# A minibinder for a Nannocystis receiver domain

A lone tyrosine is the only aromatic residue in this site, set among leucines, valines and a scattering of charged side chains. The target is a response regulator receiver domain-containing protein from Nannocystis, possibly just one domain of it. All structures and outcomes here are computed predictions, and none comes from an assay.

Target sequence: MTRCAIQQPVLAGVVIERPVSVLVVDGEPKTASVLVKLLRVDGFVVEVAADAAAAEARVERGPRPDVLVMDVSPARAGEVETLRRIHARHPTLRLVLVTAHPQVAERLALGAAPGCRIVTKPLDYAGLLRLLDGGA

Starting binder, 70 residues: MKKFSEKNKELYREVIKAALEGGDPQAVVRNLTTAAELEDFGDFVEQELGDTEKARQILLEVFSLLQQMQ

Folding the sequences together gives this model.
Amino acid sequence: MTRCAIQQPVLAGVVIERPVSVLVVDGEPKTASVLVKLLRVDGFVVEVAADAAAAEARVERGPRPDVLVMDVSPARAGEVETLRRIHARHPTLRLVLVTAHPQVAERLALGAAPGCRIVTKPLDYAGLLRLLDGGA
Amino acid sequence: MKKFSEKNKELYREVIKAALEGGDPQAVVRNLTTAAELEDFGDFVEQELGDTEKARQILLEVFSLLQQMQ
């Protein structure tokens, strides 16, 4: 039973677990570059995958990240299948799915599974932090 | 330690000033036009300012502006 991804919202004097690890799937390279730097400044360990297939390969190779952040604007059929496969095999990996088309993501039930969240573009960074700090 | 050209350092400091002072958002984006430039800018901010609230504030403003232009 692992609690490594849980952050304490109270002062840093509590037991420091390992930093939360985030895998960012690069949908828009310019914004992804800045997001990665922001997350690192805020104490996250961040890696980048070029697409969903690369993300799946990285998750399978290990060690598993705590959170996958992926742009699904739009979610292509192959990406949806890849995300479902990742979730089925790694149910404790949290998914944060960023989209300009939340109605499409809802119809595809992308946010229905436990630990999956849909976030509408433009990405509110404070909102992202609350999701990352909140755990699954 | 990453080295930066003097030209790039000057441009990046202009971007930092604009982000912190609420200057012209277009000046920020005009100076950072590619993913490689944004990565280099991020490395500059991280190296010059470290893990500080100011660095975070700059990166957050640039992130916000980039999304507005998509």

The binder meets the target mainly through its helices 3 and 4. Each round makes substitutions in the current lead, initially this starting design, and is compared with it. Substituted residues always belong to the binder.

## Helix 4 and its surroundings

Round 1 tries Phe63→His. The phenylalanine lies against target Thr31, Val34, Leu35, Leu38, Leu123 and Tyr125. The prediction is essentially unchanged, and the lead stays. Histidine keeps only Thr31, Val34 and Leu35, so a smaller, more polar ring appears to suffice.

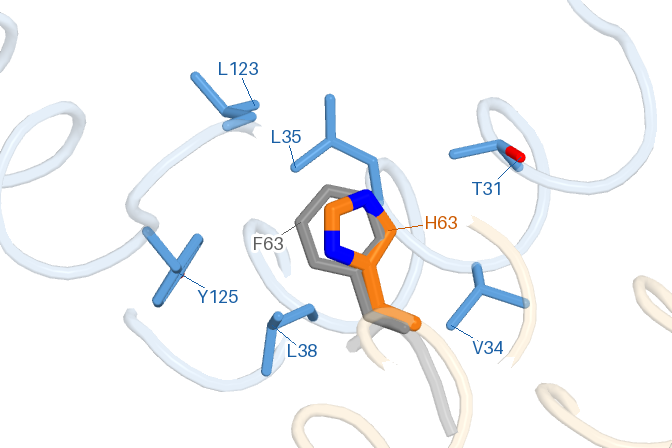
Phe63→His, with the old side chain gray, the new one orange, and target Thr31, Val34, Leu35, Leu38, Leu123 and Tyr125 blue. Here and below, any dashes link polar atoms that lie close in one sampled model; the description keeps to bonds found in a majority of the models.

Round 2 combines Ala35→Tyr + Gly42→Asp + Leu66→Glu. Ala35 touches target Pro29 and Lys30, Gly42 grazes Lys37, and Leu66 covers Lys30 and Val34. A large predicted loss follows, with no reliable placement of the binder. A charge beside the valine may be costly, but any of the three could be responsible.

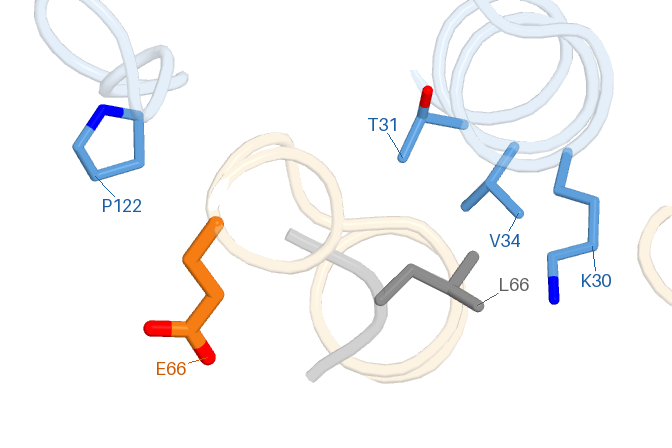
Leu66→Glu, laid onto the earlier design's pose, near target Lys30, Thr31, Val34 and Pro122.

Round 3 makes Leu59→Val, where the leucine rests on target Lys37 and Leu38. This alone brings a large predicted loss and leaves the binding position uncertain. Valine is also hydrophobic, but it is shorter and less suited to helices, so reach and shape probably matter.

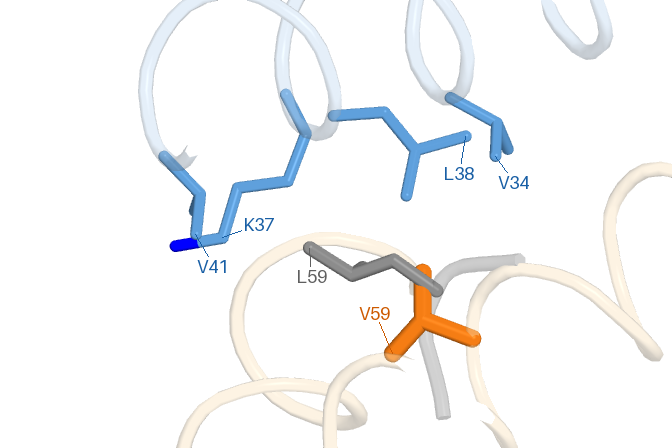
Leu59→Val beside target Val34, Lys37, Leu38 and Val41.

Round 4 pairs Leu59→Arg + Leu60→Ala. Both leucines touch target Leu38, with Leu59 also meeting Lys37 and Leu60 meeting Tyr125. The predicted loss is large, and no dependable complex emerges. The pair likely strips nonpolar cover from target Leu38 while putting a positive charge near Lys37.

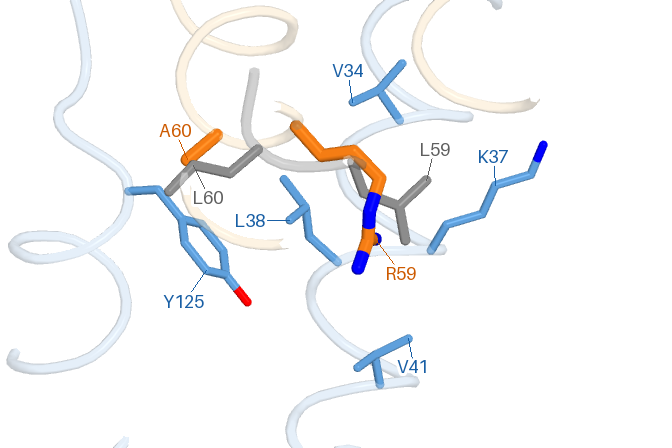
Leu59→Arg + Leu60→Ala with target Val34, Lys37, Leu38, Val41 and Tyr125.

## The rim and the target's lysines

Round 5 tests Leu32→Asn + Thr52→Leu, at loop positions that only brush target Lys30 and Val41, respectively. The result is a predicted loss. Leu52 settles against Val41 and binder Glu39 gains a backbone hydrogen bond with target Ser33, but Asn32 makes no lasting contact and binder Ala35 leaves target Pro29. These contacts do not clearly explain the loss.

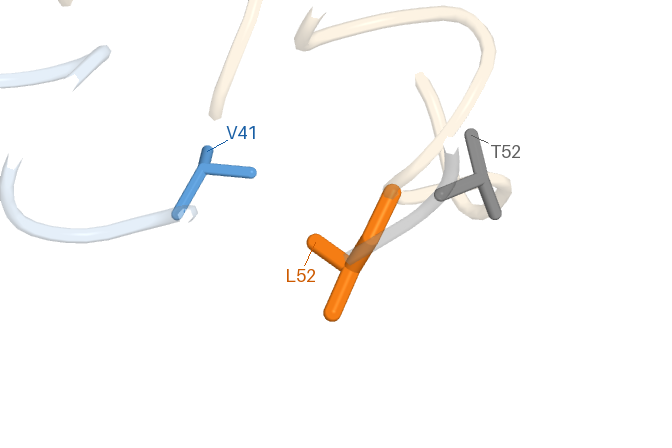
Thr52→Leu next to target Val41.

Round 6 brings Ala35→Lys + Leu59→Met + Leu60→Arg. The alanine touches target Pro29 and Lys30, and the leucines span Lys37, Leu38 and Tyr125. Together they give a large predicted loss. Lys35 forms a salt bridge with target Asp26, but Met59 keeps only Leu38 and Arg60 only Tyr125. A new ion pair at the rim seemingly cannot offset thinner central packing.

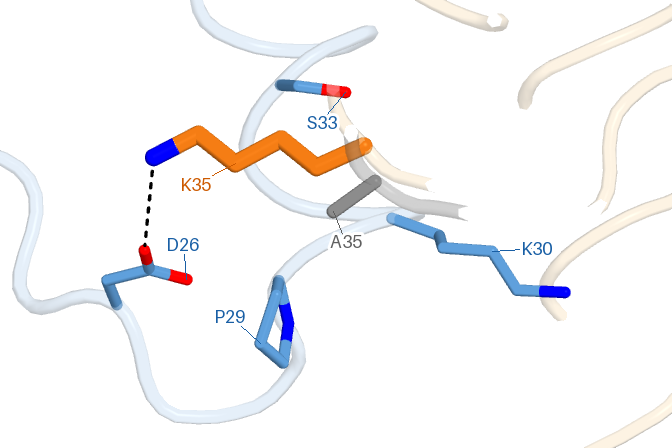
Ala35→Lys among target Asp26, Pro29, Lys30 and Ser33.

Round 7 makes Leu66→Asp, replacing the leucine over target Lys30 and Val34. It registers as a predicted loss. Aspartate gives up both contacts for a hydrogen bond to target Thr31, probably a poor exchange for nonpolar cover on the valine.

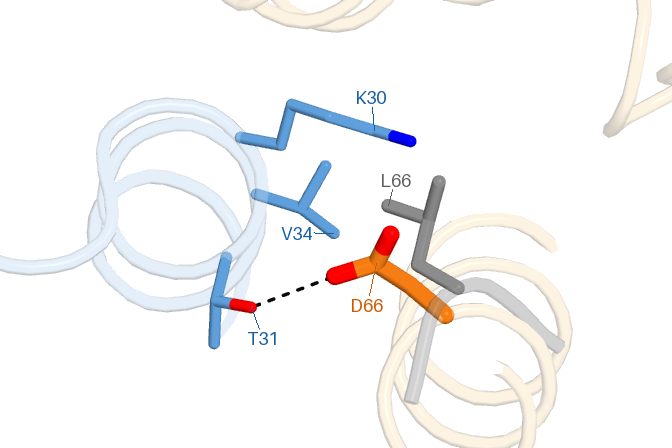
Leu66→Asp with target Lys30, Thr31 and Val34.

Round 8 tries Asp43→Lys + Glu46→Arg. Both acids form salt bridges with target Lys37. The design takes a large predicted loss. Neither new residue holds on to the target, although binder Glu39 now pairs with Lys37. The likely cause is the swap of attraction for repulsion around that lysine.

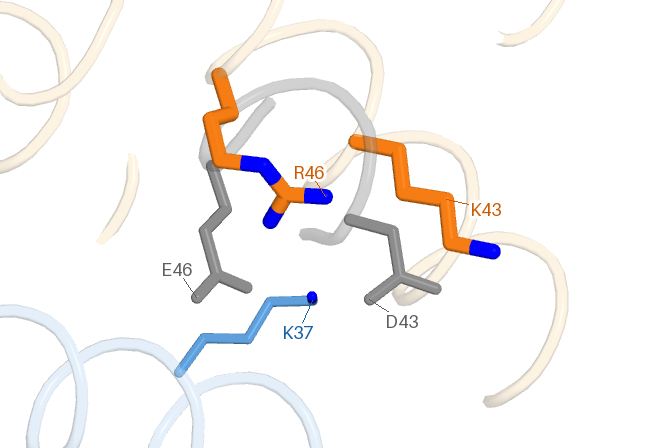
Asp43→Lys + Glu46→Arg around target Lys37.

Round 9 joins Gly42→Asp + Asp43→Trp + Gln70→His. Gly42 skims target Lys37, Asp43 pairs with its charge, and Gln70 touches Glu28 and hydrogen-bonds to Thr31. A predicted loss results. The binder's new Asp42 leans on Lys37, Trp43 finds no stable partner, and His70 keeps only Glu28. The missing salt bridge and hydrogen bond may both contribute.

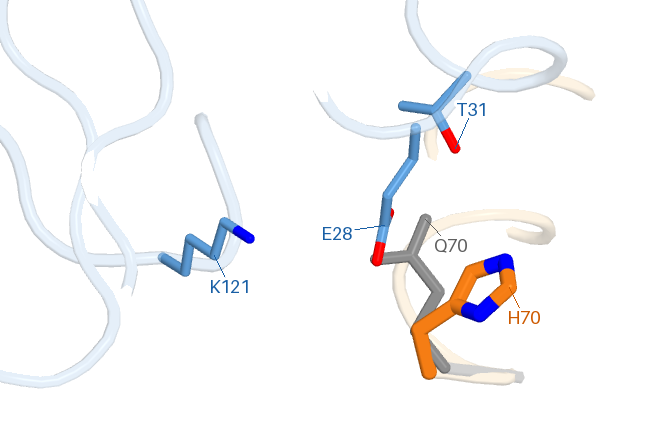
Gln70→His near target Glu28, Thr31 and Lys121.

## The target's proline loop and the opposite edge

Round 10 makes Gln67→Phe. The glutamine lies along target Pro122 and Leu123 and hydrogen-bonds to the Leu123 backbone. The predicted loss is large. Phenylalanine keeps both neighbours and adds target Thr31 and Lys121, but cannot make the hydrogen bond, which appears to matter more than extra surface.

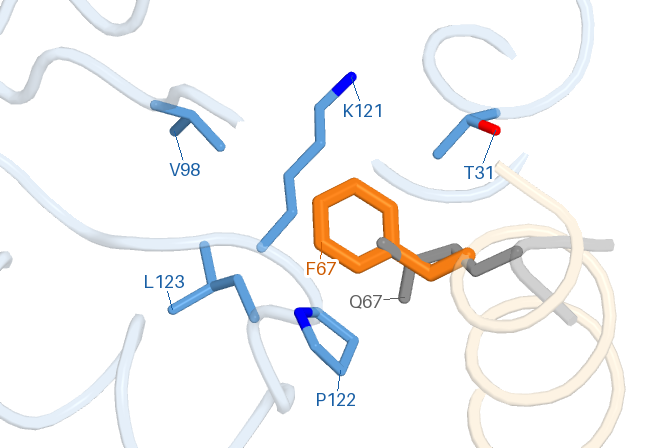
Gln67→Phe with target Thr31, Val98, Lys121, Pro122 and Leu123.

Round 11 combines Glu39→Gln + Arg56→Leu + Gln67→Asn. Glu39 lightly touches target Ser33 and Lys37, Arg56 rests on Val41 and forms a salt bridge with Asp42, and Gln67 bonds to the Leu123 backbone. This comes out as a predicted loss. Gln39 just brushes Ser33, Leu56 keeps the packing without the charge pair, and Asn67 seems too short for the backbone bond. Either missing polar link could be the cause.

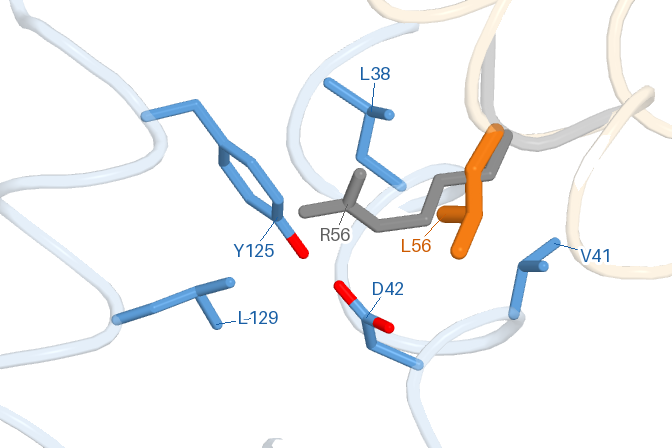
Arg56→Leu with target Leu38, Val41, Asp42, Tyr125 and Leu129.

Round 12 tests Asp51→Val + Leu66→Thr + Gln67→Phe. Asp51 grazes target Val41, Leu66 covers Lys30 and Val34, and Gln67 holds Pro122 and Leu123. There is a large predicted loss, and the binder has no trustworthy placement. Phe67 was already costly alone, so the effect of the other two is unknown.

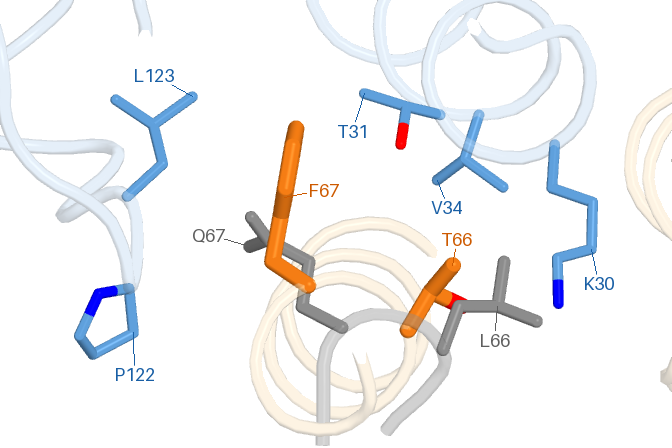
Leu66→Thr + Gln67→Phe near target Lys30, Thr31, Val34, Pro122 and Leu123.

## Helix 3 and the loop beyond it

Round 13 pairs Glu39→Thr + Asp51→Pro. The glutamate skims target Ser33 and Lys37, and the aspartate skims Val41. The pair yields a predicted gain and becomes the current lead. Thr39 hydrogen-bonds to Ser33 and Pro51 still only brushes Val41, while binder Phe63 leaves target Val34. The new bond or a stiffer loop could account for the gain.

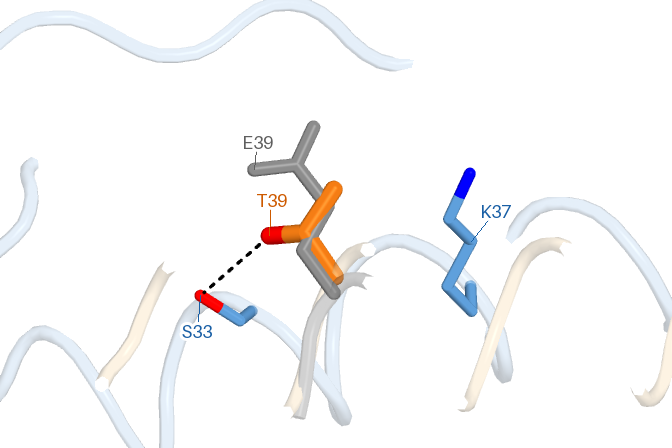
Glu39→Thr beside target Ser33 and Lys37.

Round 14 tries Ala36→Ser + Glu46→Asp + Val62→Ile. Ala36 has no regular target partner, Glu46 forms a salt bridge with target Lys37, and Val62 touches Val34. A predicted gain makes this the current lead. Ser36 grazes target Lys30, Asp46 touches Lys37 without the salt bridge, and Ile62 stays on Val34. Binder Pro51 closes onto target Val41, while binder Leu38 leaves target Lys30 and Val34. Isoleucine may fill its space better, though no substitution is isolated.

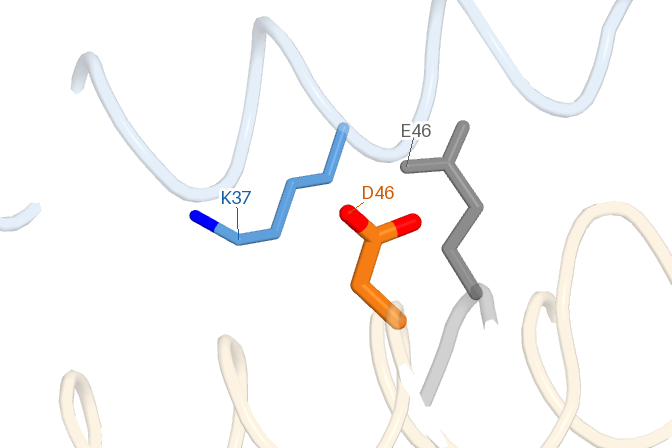
Glu46→Asp next to target Lys37.

Round 15 brings Ala35→Tyr + Pro51→Val + Arg56→Glu. Ala35 touches target Lys30, Pro51 touches Val41, and Arg56 meets Val41 and pairs with Asp42. The outcome is a large predicted loss. Tyr35 and Val51 keep their predecessors' partners, but Glu56 puts a negative charge close to target Asp42, making repulsion the most plausible cause.

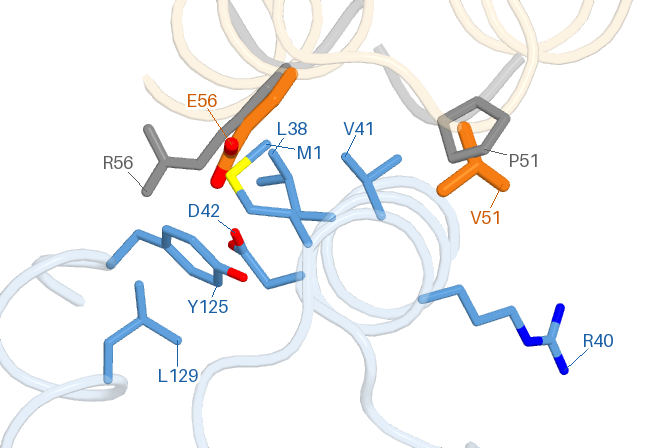
Pro51→Val + Arg56→Glu with target residues including Leu38, Arg40, Val41, Asp42 and Tyr125.

## Along helix 4

Round 16 makes Glu61→Phe, at a position with no sustained target contact. It gives a predicted gain and is carried forward as the current lead. Phenylalanine makes no sustained contact either, so the interface does not explain the result.

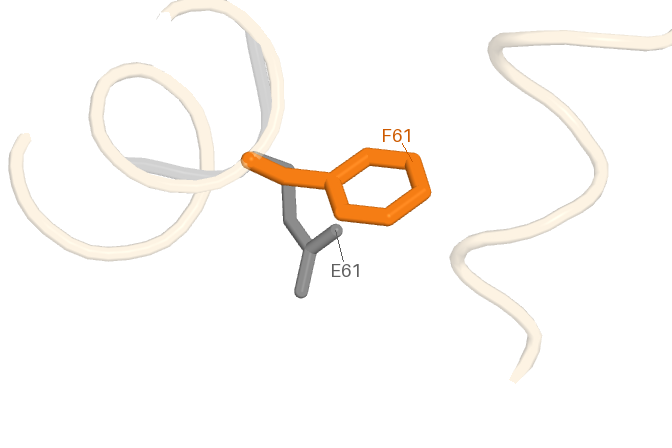
Glu61→Phe, with no target residue close enough to be drawn.

Round 17 combines Ser36→Thr + Leu59→Gln. Ser36 brushes target Lys30, and Leu59 now spans Val34, Lys37 and Leu38. The change is a predicted loss. Thr36 behaves much like serine, while Gln59 keeps only Leu38. Binder Asp46 gains a salt bridge with target Lys37, but both it and Asp43 lose their packing there, and Pro51 leaves target Val41. The polar glutamine is the likelier cause.

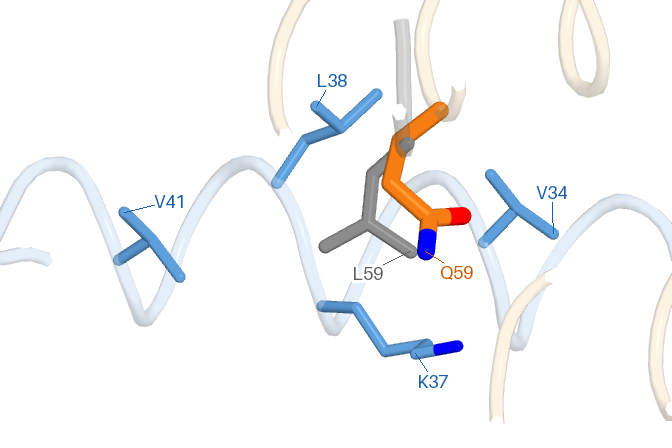
Leu59→Gln among target Val34, Lys37, Leu38 and Val41.

Round 18 tries Leu59→Gly, removing the side chain that covers target Val34, Lys37 and Leu38. A large predicted loss follows. Glycine scarcely reaches Val34 and Leu38, and the neighbouring contacts shift as in round 17, with binder Gln70 also bonding to target Lys121. An unfilled gap and a floppier helix probably outweigh the new polar links.

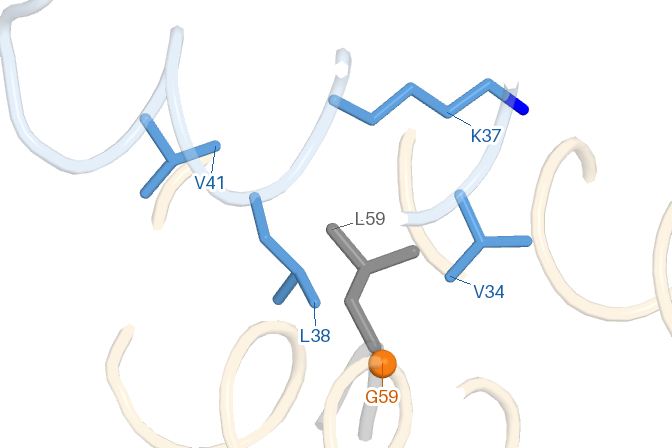
Leu59→Gly with target Val34, Lys37, Leu38 and Val41.

## What the target asks of a binder

The best design comes from round 16 and carries Ala36→Ser + Glu39→Thr + Glu46→Asp + Asp51→Pro + Glu61→Phe + Val62→Ile. It shows a large predicted gain over the start, with a confidently modelled interface.

Final binder: MKKFSEKNKELYREVIKAALEGGDPQAVVRNLTTASELTDFGDFVDQELGPTEKARQILLFIFSLLQQMQ

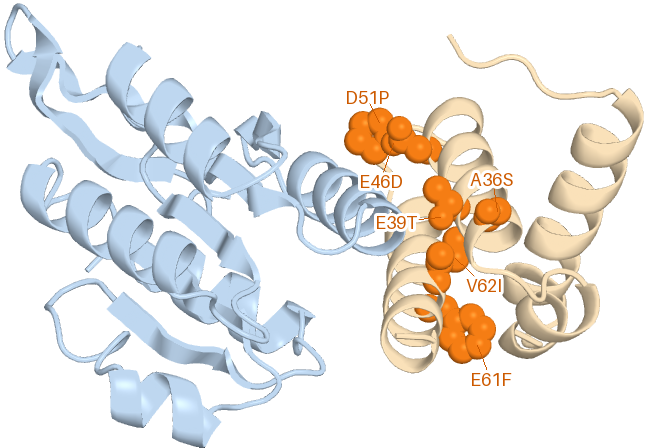
The whole final complex, with the target pale blue, the binder pale orange, and side chains that differ from the start as orange spheres.

The predictions favor a nonpolar strip on helix 4 covering target Val34, Leu38 and Tyr125. Binder Leu59 is the clearest requirement, since every design replacing it fares worse. Leucine is also favored at 66 and, on less direct evidence, at 60. Isoleucine suits 62, and 63 accepts phenylalanine or histidine.

Around that strip, they favor matched polar partners: binder Gln67 for the target Leu123 backbone, Arg56 for target Asp42, and acids at binder 43 and 46 for target Lys37. Binder Thr39, which finally rests against target Lys30, and Pro51, against Val41, are supported only as a pair. Phe61 helps for reasons the contacts leave open.

The predictions argue against shortening the central leucines or making them polar, placing like charges beside target Lys37 or Asp42, and trading the backbone hydrogen bond of binder Gln67 for bulk.